The target is a 5-amino-6-(5-phosphoribosylamino)uracil reductase homolog from Micrococcaceae.

Target sequence: MRALTGSGQALTDEDLLALYAAPRRLRGALDGPDGPRSTGSAGHDPLSARPADRPWTRMMFISSADGAATVDGRSGGLGSPADHRVFDLARRDADVILVGAGTVRAEGYDGPLVDAEASAWRTARGLDAHPEVAVVSGGLHLAASDPFFLRAPRRPVVLTSAAALRDHADRAAALAEVADVLAAGETDVDPAIALALLAARGHRVVHGEGGPSLFGAVAAAGRLDELQLSLSPVLVGGDGPRILTAAQEVALDLHLVHVLHEDSMLLLRYVAAGSADALEDGAAGDVRPSGNDV

Starting minibinder sequence: MEPSVVFPLDKDGNKIGIIVLYFKSKELLRKFAKKYGIKYNDDLYVDVDKYGDYERALLVFKANKNLSSEDVKKLVELAKKNYEKFIKEN

Co-folded model of the target and the binder:
């Protein structure tokens, strides 16, 4: 894996972890009494600025060169060893992995989402051995017997609506035996409420792994801080979805953080334009490899 | 528009209270906050966004060593009662 900018040297796993790291101020550098918001100077309106407790929310997706999120109905056909390596490393520092129920079913999420090496890396840095996993399911179309719940290394969160809790009280009761079932809106899962619930659980870094509707909802709510995008070197065409689907057009400006490449795949990190200051304060590292500066 | 209320637990098992309030303008939101002393502090943070034609406030009350889970519940119910009164008057 190599950066397109800088020396072009091969990047180690340690280099990749640093390049994809969440803002450092979210990891204990924020233990001071005041975040940027709470230290707000005289003349600033505290109700108009980003709250210090709002989590850093990032989304990770793969796309074909022509913008398809799937081939033959699956994202797996777009992947590569390069993409899988970054996928595993970029999630490693997350407090919670956020995913739609449709993606859990389609991609077969079960068991631990990080391996023993990742767990050791996390605990060495004061993180829990496993990230929490939060599943978005507006209709509670999940079975408590699903391997996703039975093999979970820690109790999952199910984010649903108040209406679903009333209309499917028996499903909710069954799921409550194996998960924390939380209402994050009245009729639908509201991303702003869902993220406030995750923040209230102590989560500062939210790593979203799809699907396209969850991405669209987070973006439309103004809660997207970062996009990690792999561009697969294939053309697909067809009527398959884009990585983002929403009822209304969503136009968000992104700033490029880095571009990596391997085997004709591009691996991009973007930050939302409104979140660029938070990333700079927590400083993701220079694209240059450590100790190999030329 | 009707408030939404939820009571999750934090990582330490302490109760959190979240109430979502809707205002027709930022001016009304600020008037409400001023009238009822709503501001950032160790027990409460506020997140504000747009929700359709409304200005929306998420109020998050946190139990801690000085604020019990029962106190969090009371604060959320008071915020709801104050909001309902405020909307009738404005």
């Amino acid at each position: 894996m190599r950066a397109l900018t800088g020396s072009g040297q091969a990047l180690t796993d340690e280099d990749l972890l640093a390049l994809y790291a969440a803002p450092r101020r979210l990891r204990g550098a924020l233990d001071g009494p005041d975040g940027p918001r709470s230290t707000g100077s005289a003349g600033h309106d505290p109700l108009s600025a980003r709250p210090a407790d709002r989590p850093w929310t990032r989304m990770m997706f793969i796309s074909s060169a022509d913008g398809a999120a799937t081939v033959d109905g699956r994202s797996g056909g777009l992947g590569s060893p390069a993409d899988h390596r970054v996928f595993d490393l970029a999630r490693r520092d997350a407090d919670v992995i956020l995913v739609g129920a449709g993606t859990v079913r389609a991609e077969g999420y079960d068991g631990p989402l990080v391996d023993a090496e990742a767990s050791a890396w996390r605990t060495a840095r004061g993180l829990d051995a496993h990230p929490e996993v939060a599943v978005v399911s507006g209709g509670l179309h999940l079975a408590a017997s699903d391997p996703f719940f039975l093999r979970a290394p820690r109790r999952p969160v199910v984010l649903t609506s108040a209406a679903a809790l009333r209309d499917h009280a028996d499903r909710a009761a069954a799921l409550a035996e194996v998960a924390d079932v939380l209402a994050a809106g009245e009729t639908d899962v509201d991303p702003a409420i869902a993220l406030a619930l995750l923040a209230a659980r102590g989560h500062r870094v939210v790593h979203g792994e799809g699907g396209p509707s969850l991405f669209g909802a987070v973006a439309a709510a103004g809660r997207l801080d970062e996009l990690q995008l792999s561009l697969s070197p294939v053309l697909v065409g067809g009527d398959g979805p884009r990585i983002l689907t929403a009822a209304q057009e969503v136009a968000l400006d992104l700033h490029l953080v880095h571009v990596l490449h391997e085997d004709s795949m591009l691996l991009l990190r973007y930050v939302a334009a409104g979140s660029a200051d938070a990333l700079e304060d927590g400083a993701a590292g220079d694209v240059r490899p450590s100790g190999n500066d030329v | 528009m009707e408030p939404s209320v939820v009571f999750p637990l934090d990582k330490d098992g302490n109760k959190i209270g979240i109430i979502v309030l809707y205002f027709k303008s930022k001016e009304l939101l600020r008037k409400f906050a001023k009238k009822y002393g709503i501001k950032y502090n160790d027990d409460l943070y506020v997140d504000v966004d747009k929700y359709g034609d409304y200005e929306r406030a998420l109020l998050v009350f946190k139990a801690n060593k000085n604020l019990s889970s029962e106190d969090v519940k009371k604060l959320v119910e008071l915020a709801k009662k104050n909001y309902e009164k405020f909307i009738k008057e404005n």

Nothing here is measured in a lab: every structure and every outcome is a computed prediction.

## Mutant 1

Problem: The starting binder is the first template. What do Lys11Tyr, in a loop, and Arg56His, on strand 4, do to it?

Solution: The mutant is predicted to bind much more weakly. In the template, Lys11 only grazes target Arg201, while Arg56 forms a salt bridge with target Asp190. Histidine is shorter than arginine and mostly neutral, so it may fail to replace that pairing. The mutant cannot be placed reliably on the target, which leaves its contacts unknown.

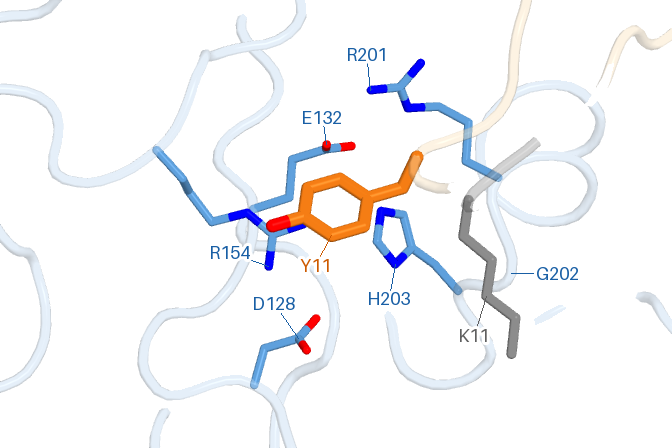
Lys11Tyr is laid onto the template's pose near target Arg154 and Arg201, with the old side chain gray, the new one orange and target residues blue. Only one of the repeated predictions is pictured each time, with dashes for its possible hydrogen bonds; only those that persist from model to model count as bonds in the text.

## Mutant 2

Problem: What if Lys11Tyr comes with Arg56Gln instead?

Solution: Predicted binding is again much weaker than the template's. Tyr11 rests against target Arg201, and Gln56 offers target Asp190 a hydrogen bond in place of the salt bridge. Binder Tyr45 and Asp49 gain polar links to target Arg54, while binder Tyr40 leaves target Pro51. A neutral amide may be a poor substitute for arginine, though neither swap is tested alone.

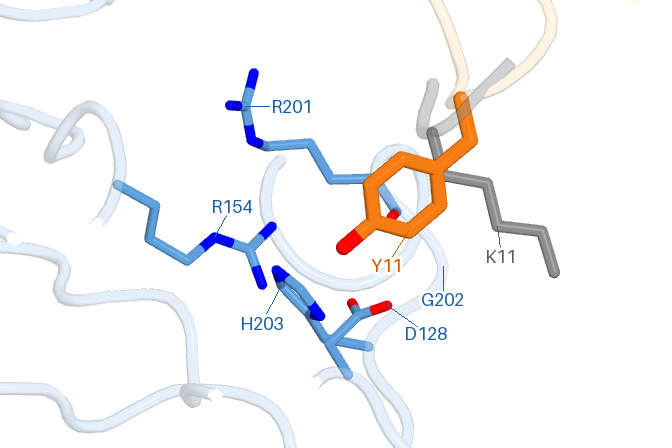
Lys11Tyr is shown with target Asp128, Arg154 and Arg201.

## Mutant 3

Problem: How does the binder respond to Val20Leu on strand 2 and Asp47Ile on strand 3?

Solution: It is expected to bind far more weakly, and no dependable bound structure emerges. The template's Val20 touches target Ile193, and its Asp47 lies against target Pro51 while pairing with Arg54 and Arg223. Isoleucine cannot balance those two positive charges, a likely cost, although the larger leucine may contribute.

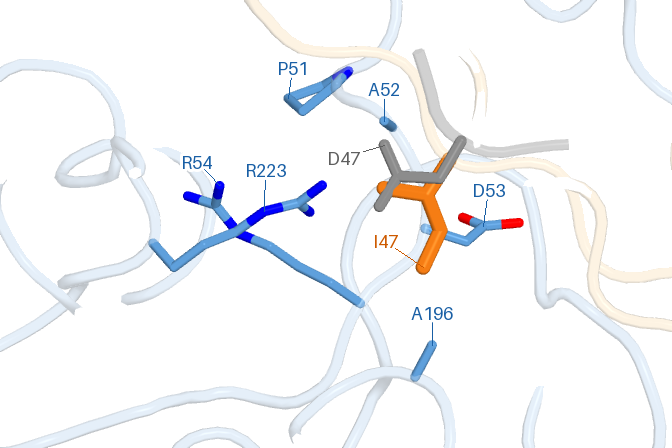
Asp47Ile is shown among target Pro51, Arg54 and Arg223.

## Mutant 4

Problem: What follows from combining Val6Tyr, on strand 1, with Arg56His?

Solution: Modelled binding becomes much weaker. The template's Val6 sits against Ala183 on a target strand, but the mutant's placement is too uncertain to show what tyrosine does there. Arg56His is shared with mutant 1, so suspicion falls on the loss of arginine opposite target Asp190.

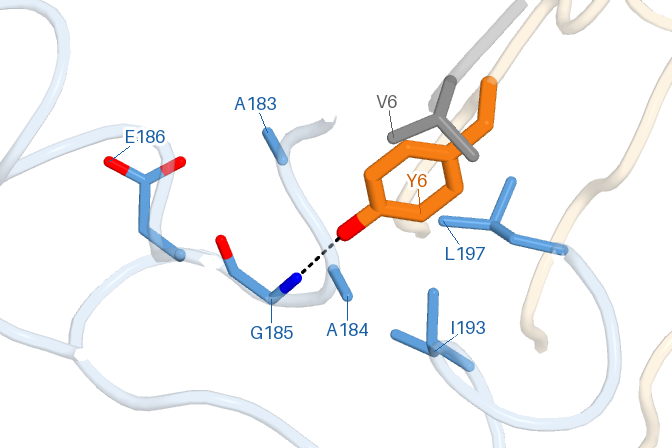
Val6Tyr is shown beside target Ala183, Gly185, Glu186 and Ile193.

## Mutant 5

Problem: Ser4Thr adds a methyl group on strand 1, and Arg56Glu reverses a charge. What is the effect?

Solution: This pair is predicted to bind far more weakly, with no trustworthy pose. The template's Ser4 hardly reaches target Glu186, so little contact is at stake there. Glu56, however, would face target Asp190 with a like charge, plausibly turning attraction into repulsion.

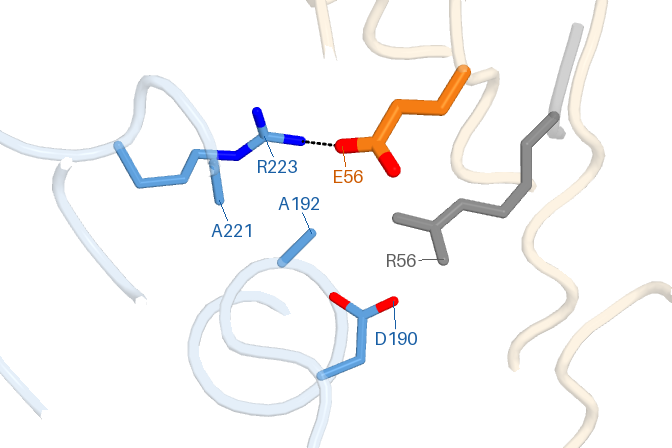
Arg56Glu is shown with target Asp190, Ala192 and Arg223.

## Mutant 6

Problem: How do Ser4Glu and, on strand 4, Leu58Asn change the prediction?

Solution: They give much weaker predicted binding, and the new contacts cannot be established. The template's Leu58 covers Ala192 and Ile193 on a target helix. Those nonpolar side chains offer asparagine's amide no hydrogen bonds, which may explain the drop, but the effect of Glu4 cannot be separated out.

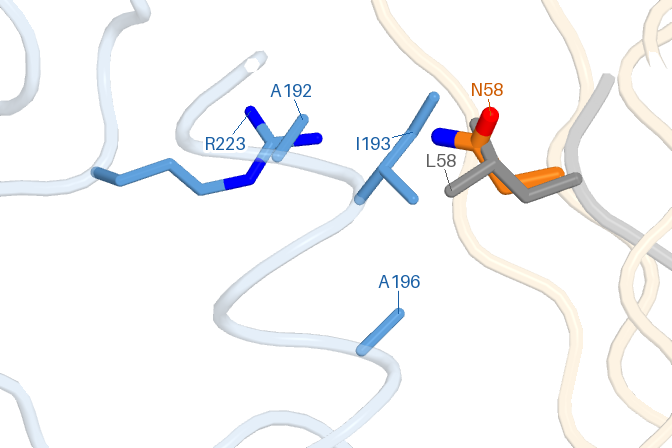
Leu58Asn is shown next to target Ala192, Ile193 and Ala196.

## Mutant 7

Problem: What happens when the loop swap Pro8Tyr accompanies Arg56Asn?

Solution: The computed binding is far weaker, and the binder finds no convincing position. In the template, Pro8 leans on target Leu197. Tyrosine adds bulk and removes proline's backbone restraint, while asparagine is short and uncharged for a partner of target Asp190. Either could hurt, though the result matches the earlier losses of Arg56.

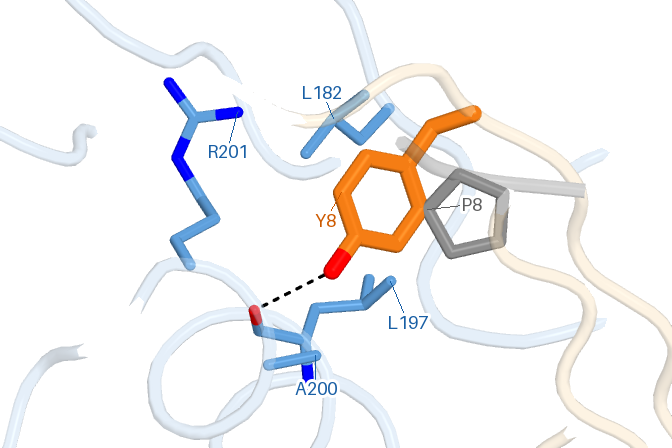
Pro8Tyr is shown near target Leu182, Leu197 and Arg201.

## Mutant 8

Problem: How does the template fare with Asp47Tyr and, on strand 4, Lys62Arg?

Solution: The mutant is predicted to bind more weakly. Tyr47 touches target Asp53 and hydrogen-bonds to its backbone, but gives up the salt bridges to target Arg54 and Arg223. Lys62 pairs with target Asp53 in the template, whereas Arg62 merely brushes target Leu30. The binder shifts, gaining contacts with target Leu182 and Leu47 that apparently do not repay the lost charge pairs.

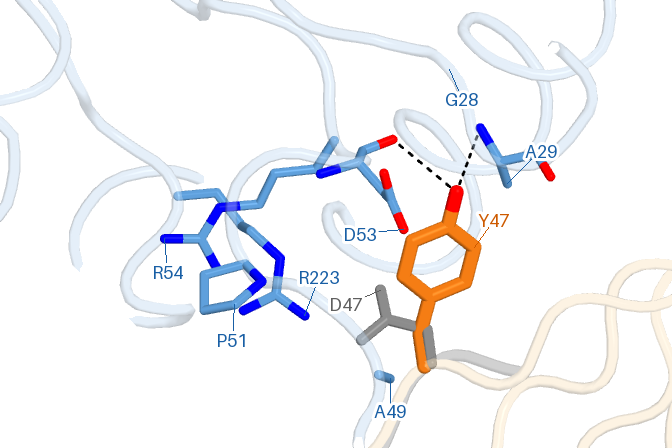
Asp47Tyr is shown with target Pro51, Asp53, Arg54 and Arg223.

## Mutant 9

Problem: Ile18Met and Val48Met put methionines on strands 2 and 3. What do they do?

Solution: Predicted binding is essentially unchanged, so the starting binder remains the template. Met18 keeps isoleucine's contact with target Leu197 and also reaches Ile193 and Ala196. Met48 meets target Leu47 as valine does, and binder Tyr40 loses target Pro51. Both positions seem to tolerate a flexible hydrophobic side chain, with no evident net gain from its reach.

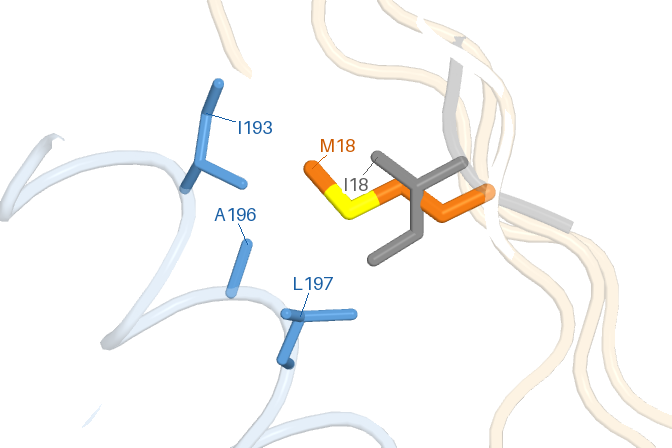
Ile18Met is shown against target Ile193, Ala196 and Leu197.

## Mutant 10

Problem: What comes of making Ser4Glu and Val6Tyr together on strand 1?

Solution: The mutant is predicted to bind much more tightly and becomes the template. Tyr6 retains valine's contact with target Ala183, extends over Gly185 and Ile193, and hydrogen-bonds to the backbone of Glu186. Glu4 only skims target Glu186 and Ile193.

Tyrosine's broad ring and polar tip look like the main benefit, although the swaps are not isolated. Their success together also suggests that Arg56His and Leu58Asn cause the trouble in mutants 4 and 6.

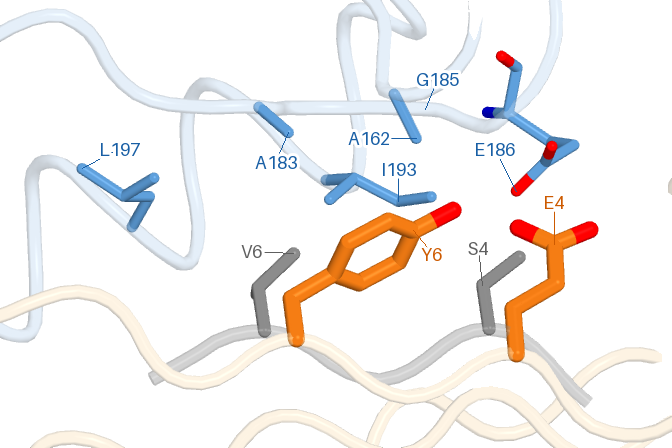
Val6Tyr and Ser4Glu are shown with target Ala183, Gly185, Glu186 and Ile193.

## Mutant 11

Problem: With Glu4 and Tyr6 in place, what do the loop swap Ile38Tyr and the strand swap Asp47Trp do?

Solution: The modelled complex binds more weakly. Ile38 has no lasting target contact, and Tyr38 scarcely reaches target Leu47. Trp47 lies across target Arg54, Pro55, Leu195 and Arg223, but cannot form aspartate's salt bridges. The binder moves, and its Asp49 stops nestling against target Arg223. As in mutant 8, an aromatic ring seems a poor trade for negative charge here.

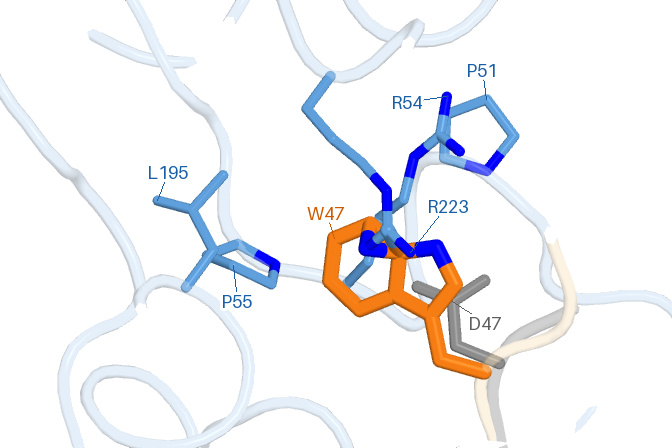
Asp47Trp is shown among target Arg54, Pro55, Leu195 and Arg223.

## Mutant 12

Problem: How does this template take Lys11Met together with Arg56Asn?

Solution: It is expected to bind much more weakly, with no reliable placement. The template's Lys11 makes only glancing contact with target Asp128, Arg154 and Arg201, while Arg56 still pairs with target Asp190. Losing the arginine is the likelier cause, even with Tyr6 present.

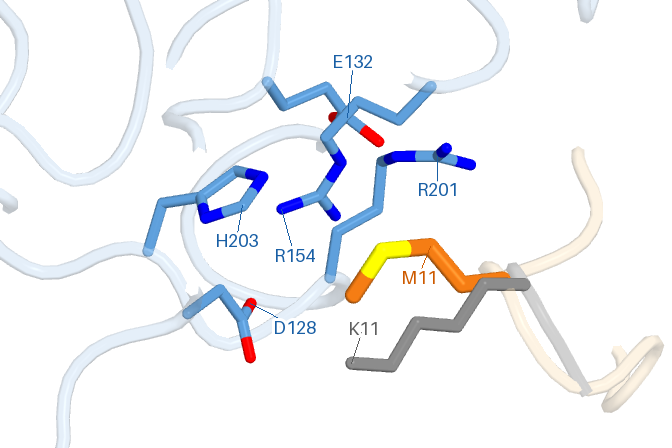
Lys11Met is shown near target Asp128, Arg154 and Arg201.

## Mutant 13

Problem: What is the result of introducing two leucines, Pro8Leu and Val20Leu?

Solution: Binding is predicted to weaken. Leu8 keeps proline's contact with target Leu197 and adds Leu182, and Leu20 touches target Ile193 as valine does. The contacts do not explain the decline. Proline's rigidity or valine's preference for strands may matter to the binder's own shape.

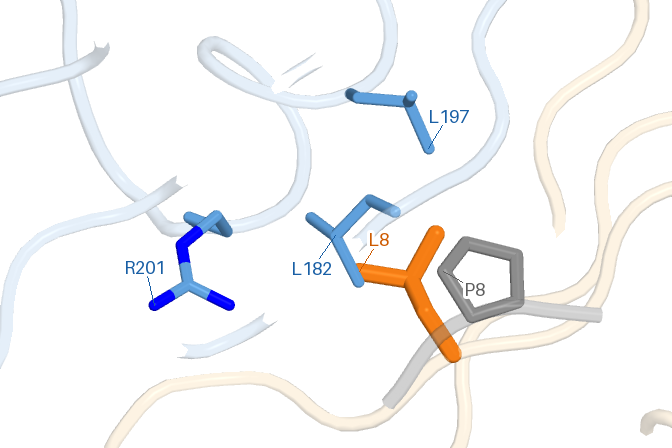
Pro8Leu is shown beside target Leu182, Leu197 and Arg201.

## Mutant 14

Problem: Tyr6Trp keeps an aromatic ring and Arg56Lys keeps a positive charge. How does the pair compare with the template?

Solution: It is predicted to bind far more weakly. Trp6 touches target Gly185, Glu186 and Ile193, but lacks tyrosine's backbone hydrogen bond and its contact with Ala183. Lys56 preserves the salt bridge to target Asp190, while binder Asp49 loses its snug fit against target Arg223. Tyrosine's hydroxyl, arginine's flat, forked tip, or both may supply something that the substitutes cannot.

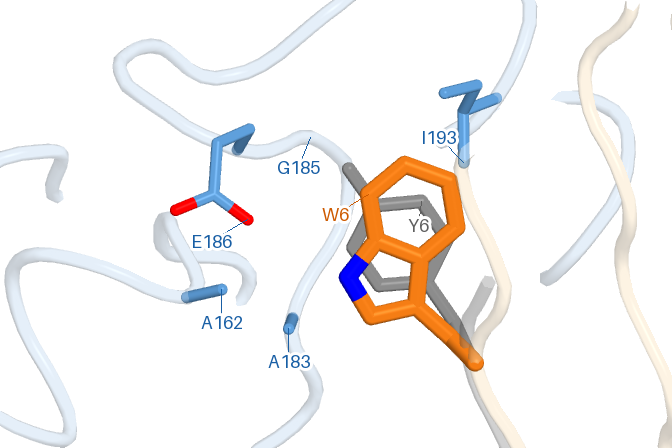
Tyr6Trp is shown with target Ala183, Gly185, Glu186 and Ile193.

## Mutant 15

Problem: What happens with Ile16Glu on strand 2 and Tyr45Gln on strand 3?

Solution: Computed binding weakens sharply. The template's Ile16 rests on target Ala200, whereas Glu16 finds no steady partner. Tyr45 spans target Asp53, Arg54 and Ala196, but Gln45 keeps only Asp53. The binder shifts, breaking the hydrogen bonds from its Tyr6 to target Glu186 and from its Leu9 backbone to target Arg201. Removing nonpolar surface along the target helix probably disturbs how the whole sheet sits.

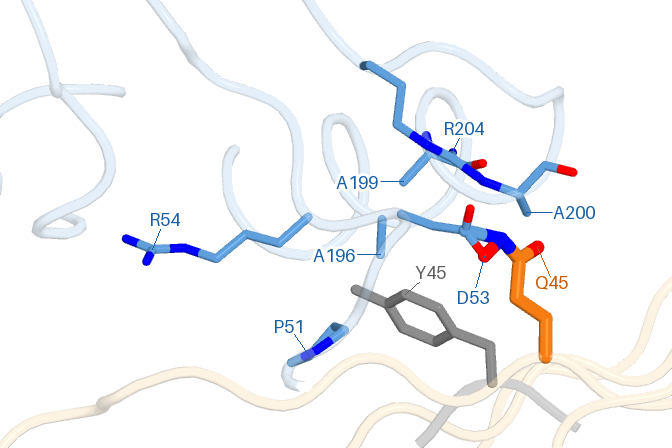
Tyr45Gln is shown among target Asp53, Arg54 and Ala196.

## Mutant 16

Problem: What do Ala33Phe, in the binder's first helix, and Leu58Ile do together?

Solution: This mutant is predicted to bind more tightly and takes over as the template. Ala33 makes no consistent target contact, whereas Phe33 reaches Pro46 in a target loop. Ile58 stays on target Ala192 but gives up Ile193, and binder Tyr45 comes off target Arg54. Aromatic rings fit well against proline, so the new contact is a plausible source of the gain, though either swap could contribute.

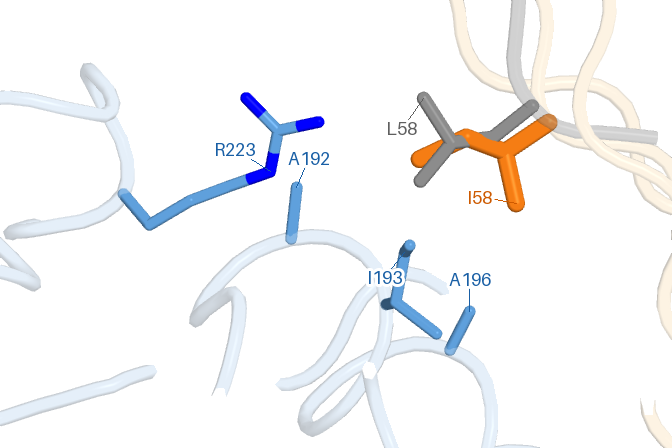
Leu58Ile is shown next to target Ala192, Ile193 and Ala196.

## Mutant 17

Problem: The template now also carries Phe33 and Ile58. How do Ile16Tyr and Val20Met, both on strand 2, affect it?

Solution: The result is weaker predicted binding. Tyr16 keeps target Ala200, adds Leu197 and Arg201, and hydrogen-bonds to the latter, while Met20 stays on target Ile193. But the binder repositions: its Tyr6 leaves target Ile193, its Leu9 and Asp10 lose target Arg201, and its Lys11 nears the like charge of target Arg155. The larger side chains may gain local contact at the expense of the overall fit, and neither is kept.

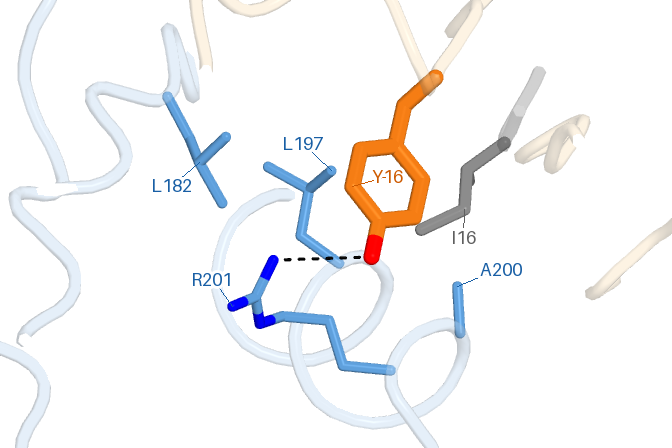
Ile16Tyr is shown with target Leu197, Ala200 and Arg201.

## The final design and what the predictions favor

Mutant 16 is the best design overall. It carries Ser4Glu, Val6Tyr, Ala33Phe and Leu58Ile, and is predicted to bind much more tightly than the starting binder, with a confidently modelled interface.

Final sequence: MEPEVYFPLDKDGNKIGIIVLYFKSKELLRKFFKKYGIKYNDDLYVDVDKYGDYERAILVFKANKNLSSEDVKKLVELAKKNYEKFIKEN

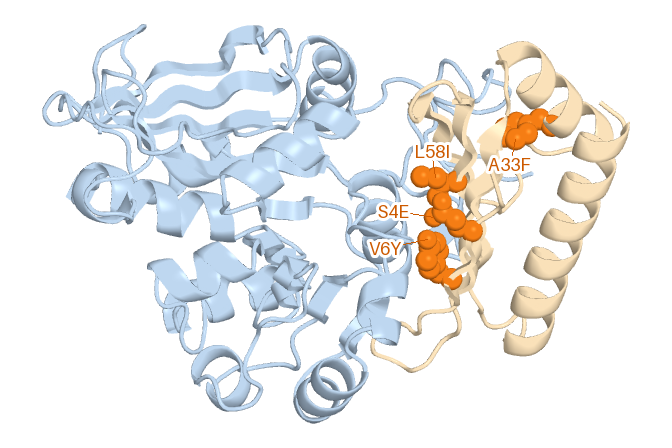
The final complex is shown with the target pale blue, the binder pale orange and the side chains that differ from the start as orange spheres.

The predictions favor a nonpolar face against the target helix running from Ala192 to Arg201. Binder Pro8, Ile16, Ile18, Val20 and Ile58 supply it, helped by the ring of Tyr45. At one edge, they favor tyrosine at binder position 6, which covers target Ala183, Gly185 and Ile193 and bonds to the Glu186 backbone. Target Pro46 and Leu47 offer another hydrophobic patch, met by binder Phe33 and Val48. Methionine appears acceptable at binder positions 18 and 48.

Around these patches, the predictions favor matched charges: binder Arg56 opposite target Asp190, Asp47 opposite target Arg54 and Arg223, and Asp49 opposite target Arg223. Every mutant lacking Arg56 is predicted to bind much more weakly, even the one with lysine.

Because the swaps come in pairs, advice on any one position is an inference. With that limit, the predictions argue against replacing binder Arg56, trading Asp47 for a hydrophobic or aromatic residue, putting polar side chains at 16, 45 or 58, and adding bulk at 8, 16 or 20.